Target, a bacterial Nudix hydrolase domain-containing protein: MKTVEGLTISNEKIIINVDDLYFRPSIYAIIIKDNQLLMTKFGDYGYFLPGGGIDLGENHMETLVRELKEETGYTVEVGDLLDIQTAFVKSPVKEKYSHTIKIFYRAEIVSENPEDIKLTESENILNVTQEWVDLSEVENLKMAGDDGKLLEIVKNCIKK

Starting design, an 88-residue minibinder: GIDSFELNPNGDPDKNRQLLDAEVSYKGKKFELKVYGKHDKDDDTIVGKIFAKNGKRKISKNFIADDEDELADTVYELAEEFADRLFN

Structure prediction before any mutation:
Amino acid sequence: MKTVEGLTISNEKIIINVDDLYFRPSIYAIIIKDNQLLMTKFGDYGYFLPGGGIDLGENHMETLVRELKEETGYTVEVGDLLDIQTAFVKSPVKEKYSHTIKIFYRAEIVSENPEDIKLTESENILNVTQEWVDLSEVENLKMAGDDGKLLEIVKNCIKK
Amino acid sequence: GIDSFELNPNGDPDKNRQLLDAEVSYKGKKFELKVYGKHDKDDDTIVGKIFAKNGKRKISKNFIADDEDELADTVYELAEEFADRLFN
Repeated sequence: MKTVEGLTISNEKIIINVDDLYFRPSIYAIIIKDNQLLMTKFGDYGYFLPGGGIDLGENHMETLVRELKEETGYTVEVGDLLDIQTAFVKSPVKEKYSHTIKIFYRAEIVSENPEDIKLTESENILNVTQEWVDLSEVENLKMAGDDGKLLEIVKNCIKK
Repeated sequence: GIDSFELNPNGDPDKNRQLLDAEVSYKGKKFELKVYGKHDKDDDTIVGKIFAKNGKRKISKNFIADDEDELADTVYELAEEFADRLFN
């Protein structure tokens, strides 16, 4: 029986049977403005980036623009591809194990319309908030479902 | 907690309205608070967004209030939570 090591949203390492994995790529935005990074906080679990899973039949860049609009009310222009990472994660709200490819893009805010925001059941259950975090403080944050790889991406963005 | 504030009910309730744009005090410290919201077309709920900002931090959340009668309490509770996070 083939297994892989994955993470929970609390960064707990778990062993997952490959037969239980559900493949779903995901896409996230790195948005930096006024020396701050836009982040998503999942209640007390920790921080990550705005974005989400890519549904079958969706163009991934259009997915990113839509997810940002729905989560934050921001309309963004998608920039450079920054990184691609494999991850194995347990859903925080369902007994489900994802084999995801996390796709990270730089993006910039071009406008804001709070009317575009849509709250999902999962966001409500997890008490999801958005926060602008000073770049110098990102390394001190507890990340949700991330074992330090996000910080490497952010540091590489700052160096440029 | 925070000092009291009142939401501004002006404008079309079926469209996203700015319900508050104010400076608020929390234990002698000041922060900016902005609130937007509108009626959900399918029921009496109010969907909206709340933003809280001090000199270094800005936090926001999408929210749902059960109806207009509960809106002020919902916003007040979120504003107090956000004030605590901004300064602690």

The target site took in a strand from Val128 to Trp132, the Asn113 to Leu119 loop, a helix end around Glu70 to Thr72, and the stretch from Asp34 to Gln36. Every structure and binding effect here was computed, and none was measured. The starting design could not be placed on the target with confidence and served as the first working design.

## Variant 1: N62Y/E81H

The N62Y/E81H variant's predicted affinity for the target decreased. It put aromatic rings on the binder's fourth strand and helix, removing a negative charge from the latter. Neither design had a reliable pose, so contacts could not explain the drop, and the pair was discarded.

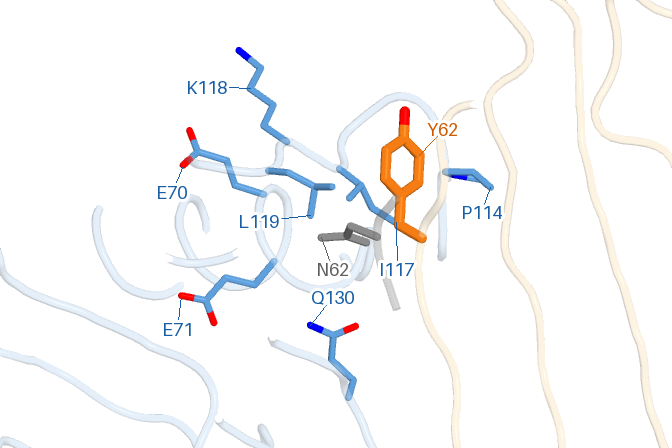
N62Y near target Glu70, Glu71, Ile117 and Leu119, with the old side chain gray, the new one orange and target residues blue. Only one of the repeated predictions is pictured each time, with dashes for its possible hydrogen bonds; the text counts only contacts that most of the models share.

## Variant 2: N16Q/Y36I/K56Q/I64V

The N16Q/Y36I/K56Q/I64V variant, set against the working design, was predicted to bind about equally well. Two replacements altered polar loop residues, and two shrank side chains on the second and fourth strands. The binding mode stayed uncertain, and none was kept.

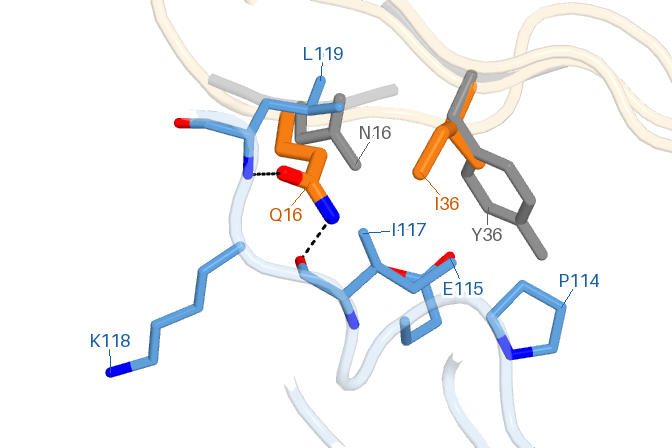
N16Q and Y36I near target Pro114, Glu115 and Ile117, with the old binder laid onto the new pose.

## Variant 3: K38N

Under K38N, interaction with the target was expected to be essentially unaffected. Removing this positive charge from the binder's second strand left the placement unresolved, so Lys38 stayed.

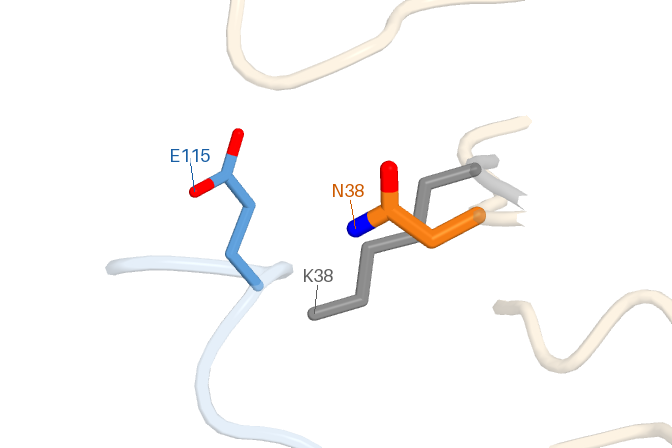
K38N with target Glu115.

## Variant 4: F63Y

The F63Y change seemed to do little to modelled binding. It added a hydroxyl to a ring on the binder's fourth strand, still without a trustworthy pose, and was not retained.

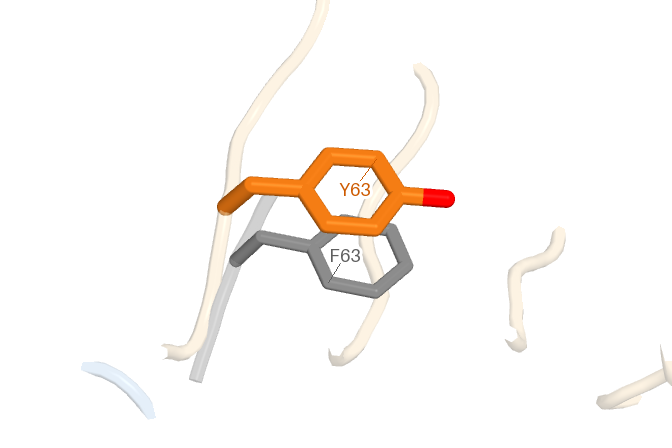
F63Y, with no target residue close enough to be drawn.

## Variant 5: S60Q

In the S60Q variant, predicted recognition of the target was better, and a confident pose emerged. Binder Gln60, on the fourth strand, hydrogen bonded to target Tyr74 and the backbone of Thr72. It also packed against target Gln130 and paired with it backbone to backbone. Glutamine's longer reach probably let it bridge from this strand pairing to the target helix, which serine was too short to do. This became the working design.

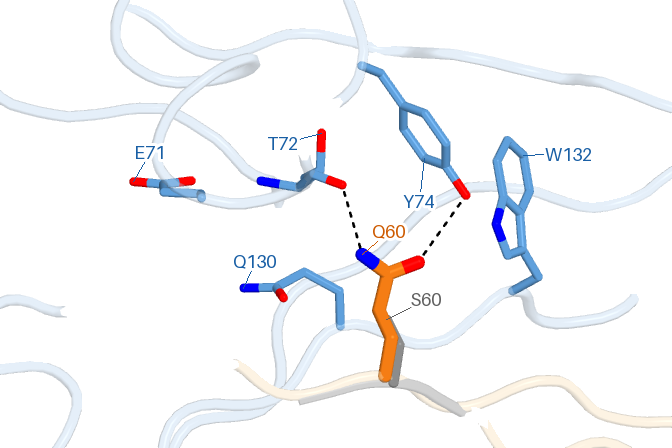
S60Q among target Thr72, Tyr74, Gln130 and Trp132.

## Variant 6: K49R/K58R

The K49R/K58R variant's predicted affinity increased greatly. On the binder's third strand, Lys49 had only rested against target Pro114 and Ile117. Arg49 kept that packing, added Thr72, and hydrogen bonded to the backbones of target Glu70, Glu71, Pro114 and Asp116. A guanidinium group can donate to several carbonyls spread around it, which suits this meeting of helix and loop.

Binder Arg58 repeated the lysine's backbone pairing and packing with target Trp132, while binder Asn62 gained a hydrogen bond to the target Glu71 backbone and contact with Ile117. The contacts pointed to Arg49 as the main contributor, though it was not tested alone. Both replacements were carried forward.

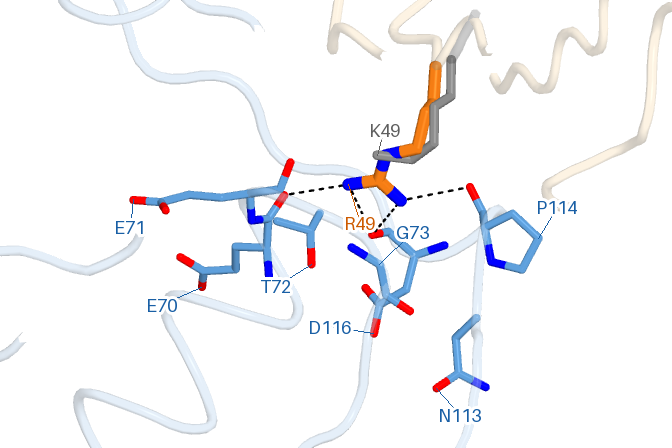
K49R surrounded by target Glu70, Glu71, Thr72, Pro114 and Asp116.

## Variant 7: K61R

The K61R variant was modelled as a roughly equivalent binder to the working design. Like the lysine, this fourth-strand arginine hydrogen bonded to target Asn127 and lay against Thr129, and binder Arg85 picked up packing on Thr129 too. Either long, basic side chain apparently served, and Lys61 remained.

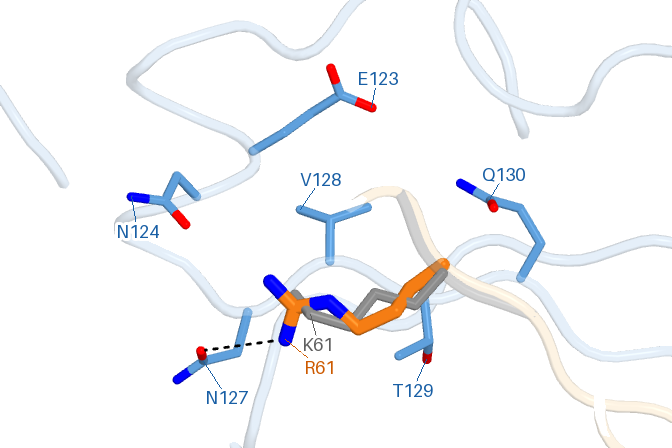
K61R beside target Asn127 and Thr129.

## Variant 8: R85E

Under R85E, the predicted interaction was disfavoured. Arg85, on the binder helix, had formed a salt bridge with target Glu131 and a hydrogen bond to Thr129, despite sitting near the positive Lys41. Glu85 reversed the arrangement, pairing with Lys41 but facing the like charge of Glu131 and losing the Thr129 bond. Binder Arg49 and Phe51 also lost packing on target Pro114. Glu131 appeared to be the more useful partner, and Arg85 stayed.

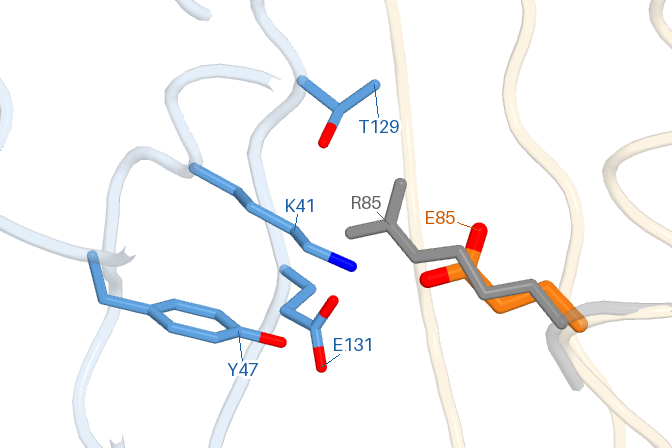
R85E with target Lys41, Thr129 and Glu131.

## Variant 9: R49K/R57H

The R49K/R57H change seemed to hurt predicted binding severely, leaving no dependable pose. It removed both binder Arg49, with its network of bonds to the target backbone, and the fourth-strand Arg57, which had formed a salt bridge with target Glu131. Variant 5 had held a pose with Lys49, so the shorter, mostly neutral His57 may well have shared the blame. Both arginines were retained.

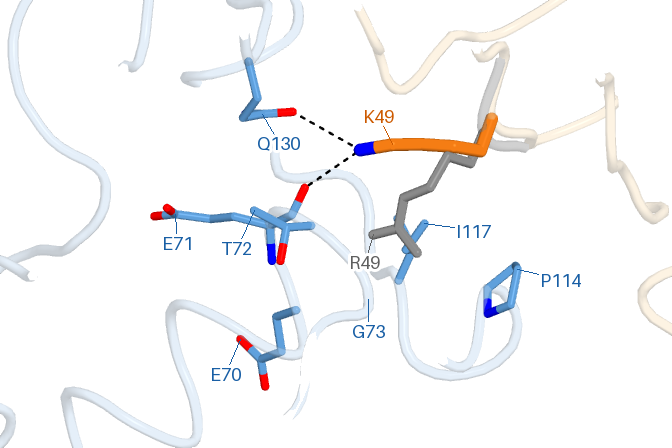
R49K near target Glu70, Glu71, Thr72, Pro114 and Ile117.

## Variant 10: Y36I/K56T

In the Y36I/K56T variant, modelled recognition was largely intact. Binder Ile36 packed on target Pro114, as the tyrosine had, and reached Ile117. In a binder loop, Thr56 made a backbone hydrogen bond to target Gln36, which Lys56 had only grazed, and binder Asn16 gained a bond to the Pro114 backbone.

Meanwhile, binder Arg49 and Phe51 slipped off target Pro114, and binder Gln60 lost its bond to target Tyr74. Gains and losses may have cancelled, and the working design stood.

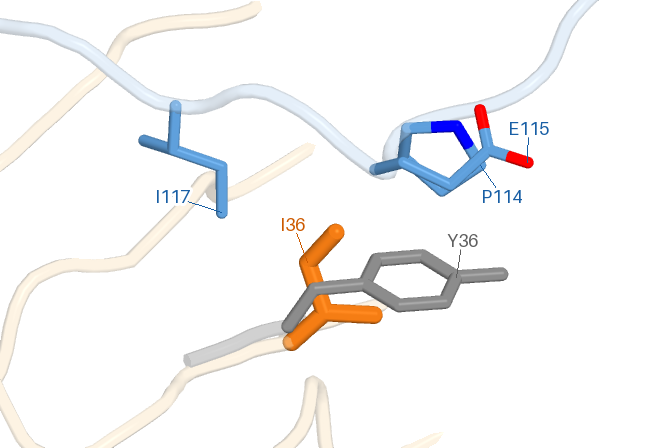
Y36I next to target Pro114, Glu115 and Ile117.

## Variant 11: F82H

The F82H variant's computed affinity was about maintained. Phe82, on the binder helix, had packed on target Thr129, whereas the smaller, more polar histidine scarcely reached it. Binder Arg49 also lost its Pro114 contact. These contacts seemed to contribute little, but with nothing gained, Phe82 stayed.

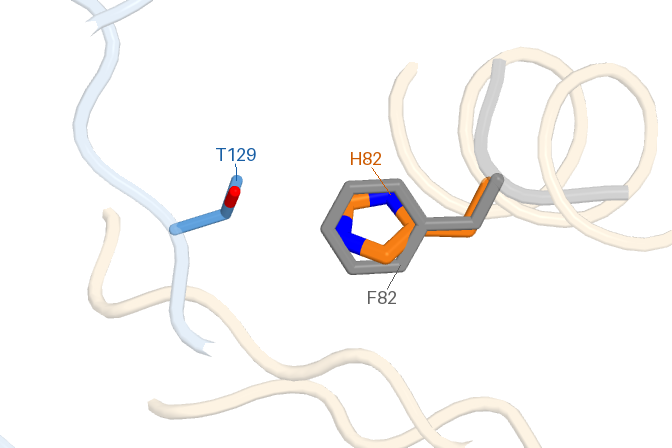
F82H with target Thr129.

## Variant 12: V47L/F51K/K56R/A72Y

The V47L/F51K/K56R/A72Y variant was predicted to be a stronger binder than the working design. On the third strand, binder Leu47 packed against target Ile117, which the shorter valine had only brushed. Binder Lys51 traded phenylalanine's contact with target Pro114 for a salt bridge to Glu112.

Binder Arg56 went well beyond the lysine's glancing contact. It packed on target Gln36, made a backbone hydrogen bond with it, bonded to the Asp34 backbone and formed a salt bridge with Asp134. Position 72, on the binder helix, had no lasting target contact before or after.

Elsewhere, binder Asn16 lost a bond to the target Glu115 backbone, Arg49 its packing on Pro114, and Gln60 its bond to Tyr74. Better charge matching at the site's acidic edges plausibly outweighed this, though no replacement could be credited individually. All four entered the working design.

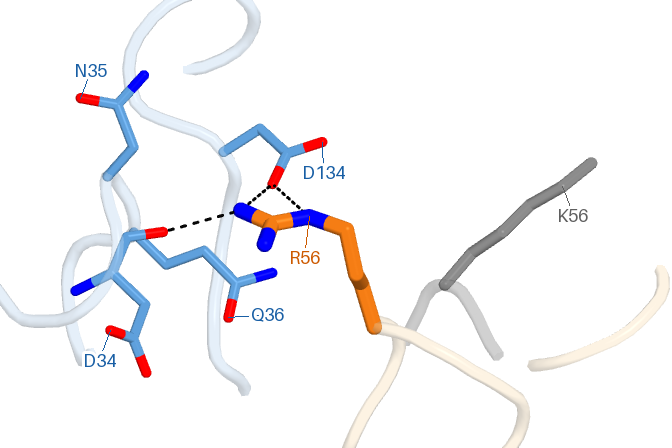
K56R with target Asp34, Asn35, Gln36 and Asp134.

## Variant 13: G48E/N62G

Under G48E/N62G, the predicted interaction was strongly disfavoured. Binder Asn62 had hydrogen bonded to the backbones of target Glu70, Glu71 and Lys118 while packing on Ile117 and Leu119. Glycine lost those bonds and hardly met either hydrophobic residue. On the third strand, binder Glu48 made no stable contact where glycine had skimmed target Ile117.

Binder Arg49 also lost bonds to target Glu70 and Pro114, and Asn16 left Glu115, against one new bond from binder Lys61 to the target Val128 backbone. Losing the asparagine was the likeliest cause, although the added acid may have contributed. Neither replacement was kept.

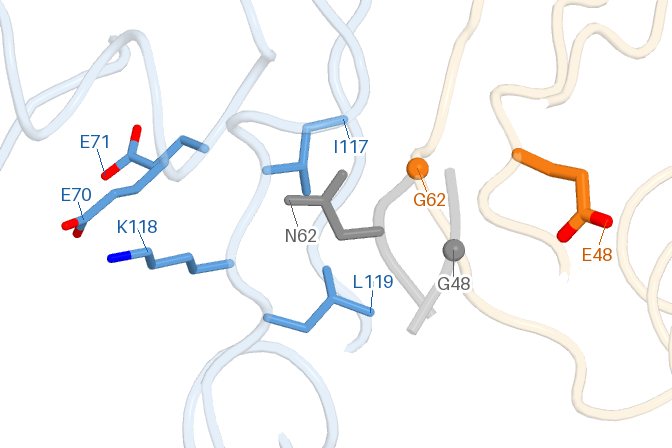
N62G and G48E near target Glu70, Glu71, Ile117, Lys118 and Leu119.

## Variant 14: Y36K/F63K/E81D/R85L

The Y36K/F63K/E81D/R85L change seemed to hurt modelled binding badly, and the pose became unreliable. Lysines replaced binder Tyr36, which had packed on target Pro114, and binder Phe63, which had only a marginal contact with Leu119. On the helix, Asp81 shortened a side chain that had bonded to target Asn127, and Leu85 could not reproduce arginine's polar contacts with Thr129 and Glu131. Charging two aromatic positions might also have unsettled the binder's fold. The causes could not be separated, and the set was dropped.

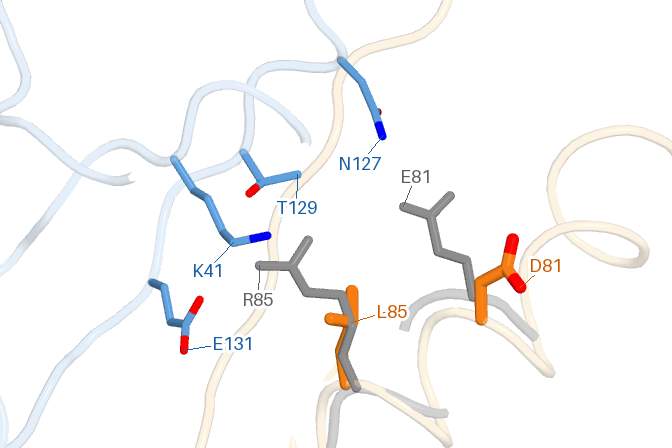
R85L and E81D near target Lys41, Asn127, Thr129 and Glu131, with the variant laid onto the earlier design's pose.

## Variant 15: K61N

In the K61N variant, predicted recognition was much poorer. Binder Asn61 still packed on target Thr129 but lost the hydrogen bond to Asn127. One bond hardly explained so large a drop. Since arginine had been tolerated, length, positive charge or both probably mattered, and asparagine is also less suited to a strand. Lys61 was retained.

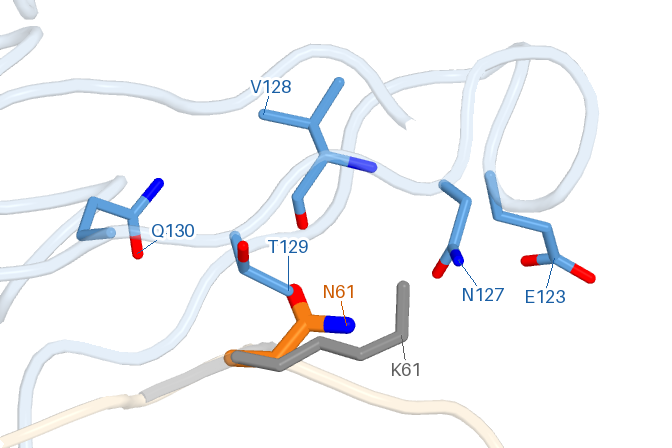
K61N with target Glu123, Asn127 and Thr129.

## Variant 16: E81Q

The E81Q variant's predicted affinity was roughly maintained. Binder Gln81 gave up glutamate's hydrogen bond to target Asn127 and made no persistent contact, while binder Gln60 lost packing on target Gln130. Both contacts appeared dispensable, and the working design was unchanged.

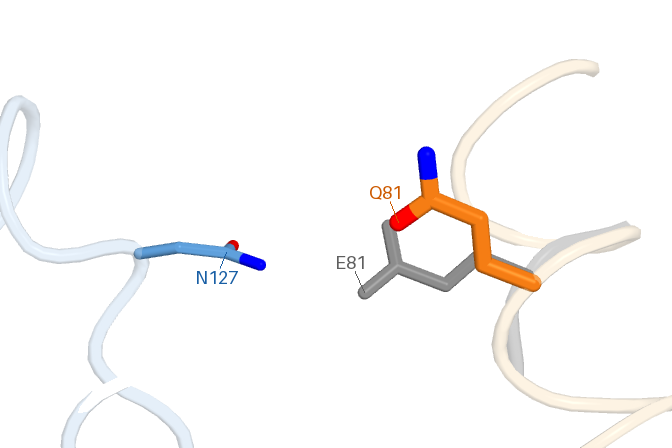
E81Q with target Asn127.

## What the predictions favoured

The best design was variant 12, carrying V47L/K49R/F51K/K56R/K58R/S60Q/A72Y. It was predicted to bind far better than the start, with a confident interface.

Final sequence: GIDSFELNPNGDPDKNRQLLDAEVSYKGKKFELKVYGKHDKDDDTILGRIKAKNGRRRIQKNFIADDEDELYDTVYELAEEFADRLFN

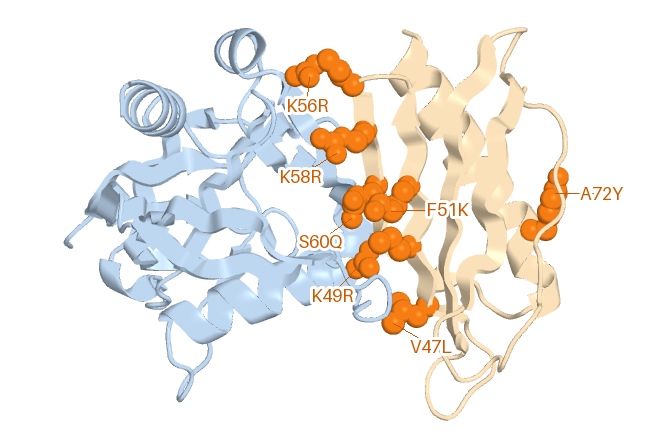
The final complex, with the target pale blue, the binder pale orange and side chains that differ from the start as orange spheres.

The predictions favoured a binder strand paired with target Gln130 and Trp132 through positions 60 and 58, supported by side chains that bond to exposed target backbone. Binder Gln60 supplied the reach to Thr72, while Arg49 and Asn62 tied the helix end at Glu70 to the Pro114 to Lys118 loop. Binder Tyr36, Leu47 and Ile64 added hydrophobic cover for target Pro114, Ile117 and Leu119.

Around that core, the models preferred long, basic binder residues: lysine or arginine at 61 by target Asn127, and Arg85 facing Glu131. Binder Lys51 opposite Glu112, Arg56 opposite Asp134 and Arg57 near Glu131 fitted the same pattern, though each was tested only alongside other replacements.

The clearest things to avoid were a short, neutral side chain at binder position 61 and an acid at 85. Combinations that removed Asn62, or Arg49 and Arg57, or put lysines at 36 and 63 also fared very poorly. Binder Gln81 and His82 were tolerated, but brought no predicted gain.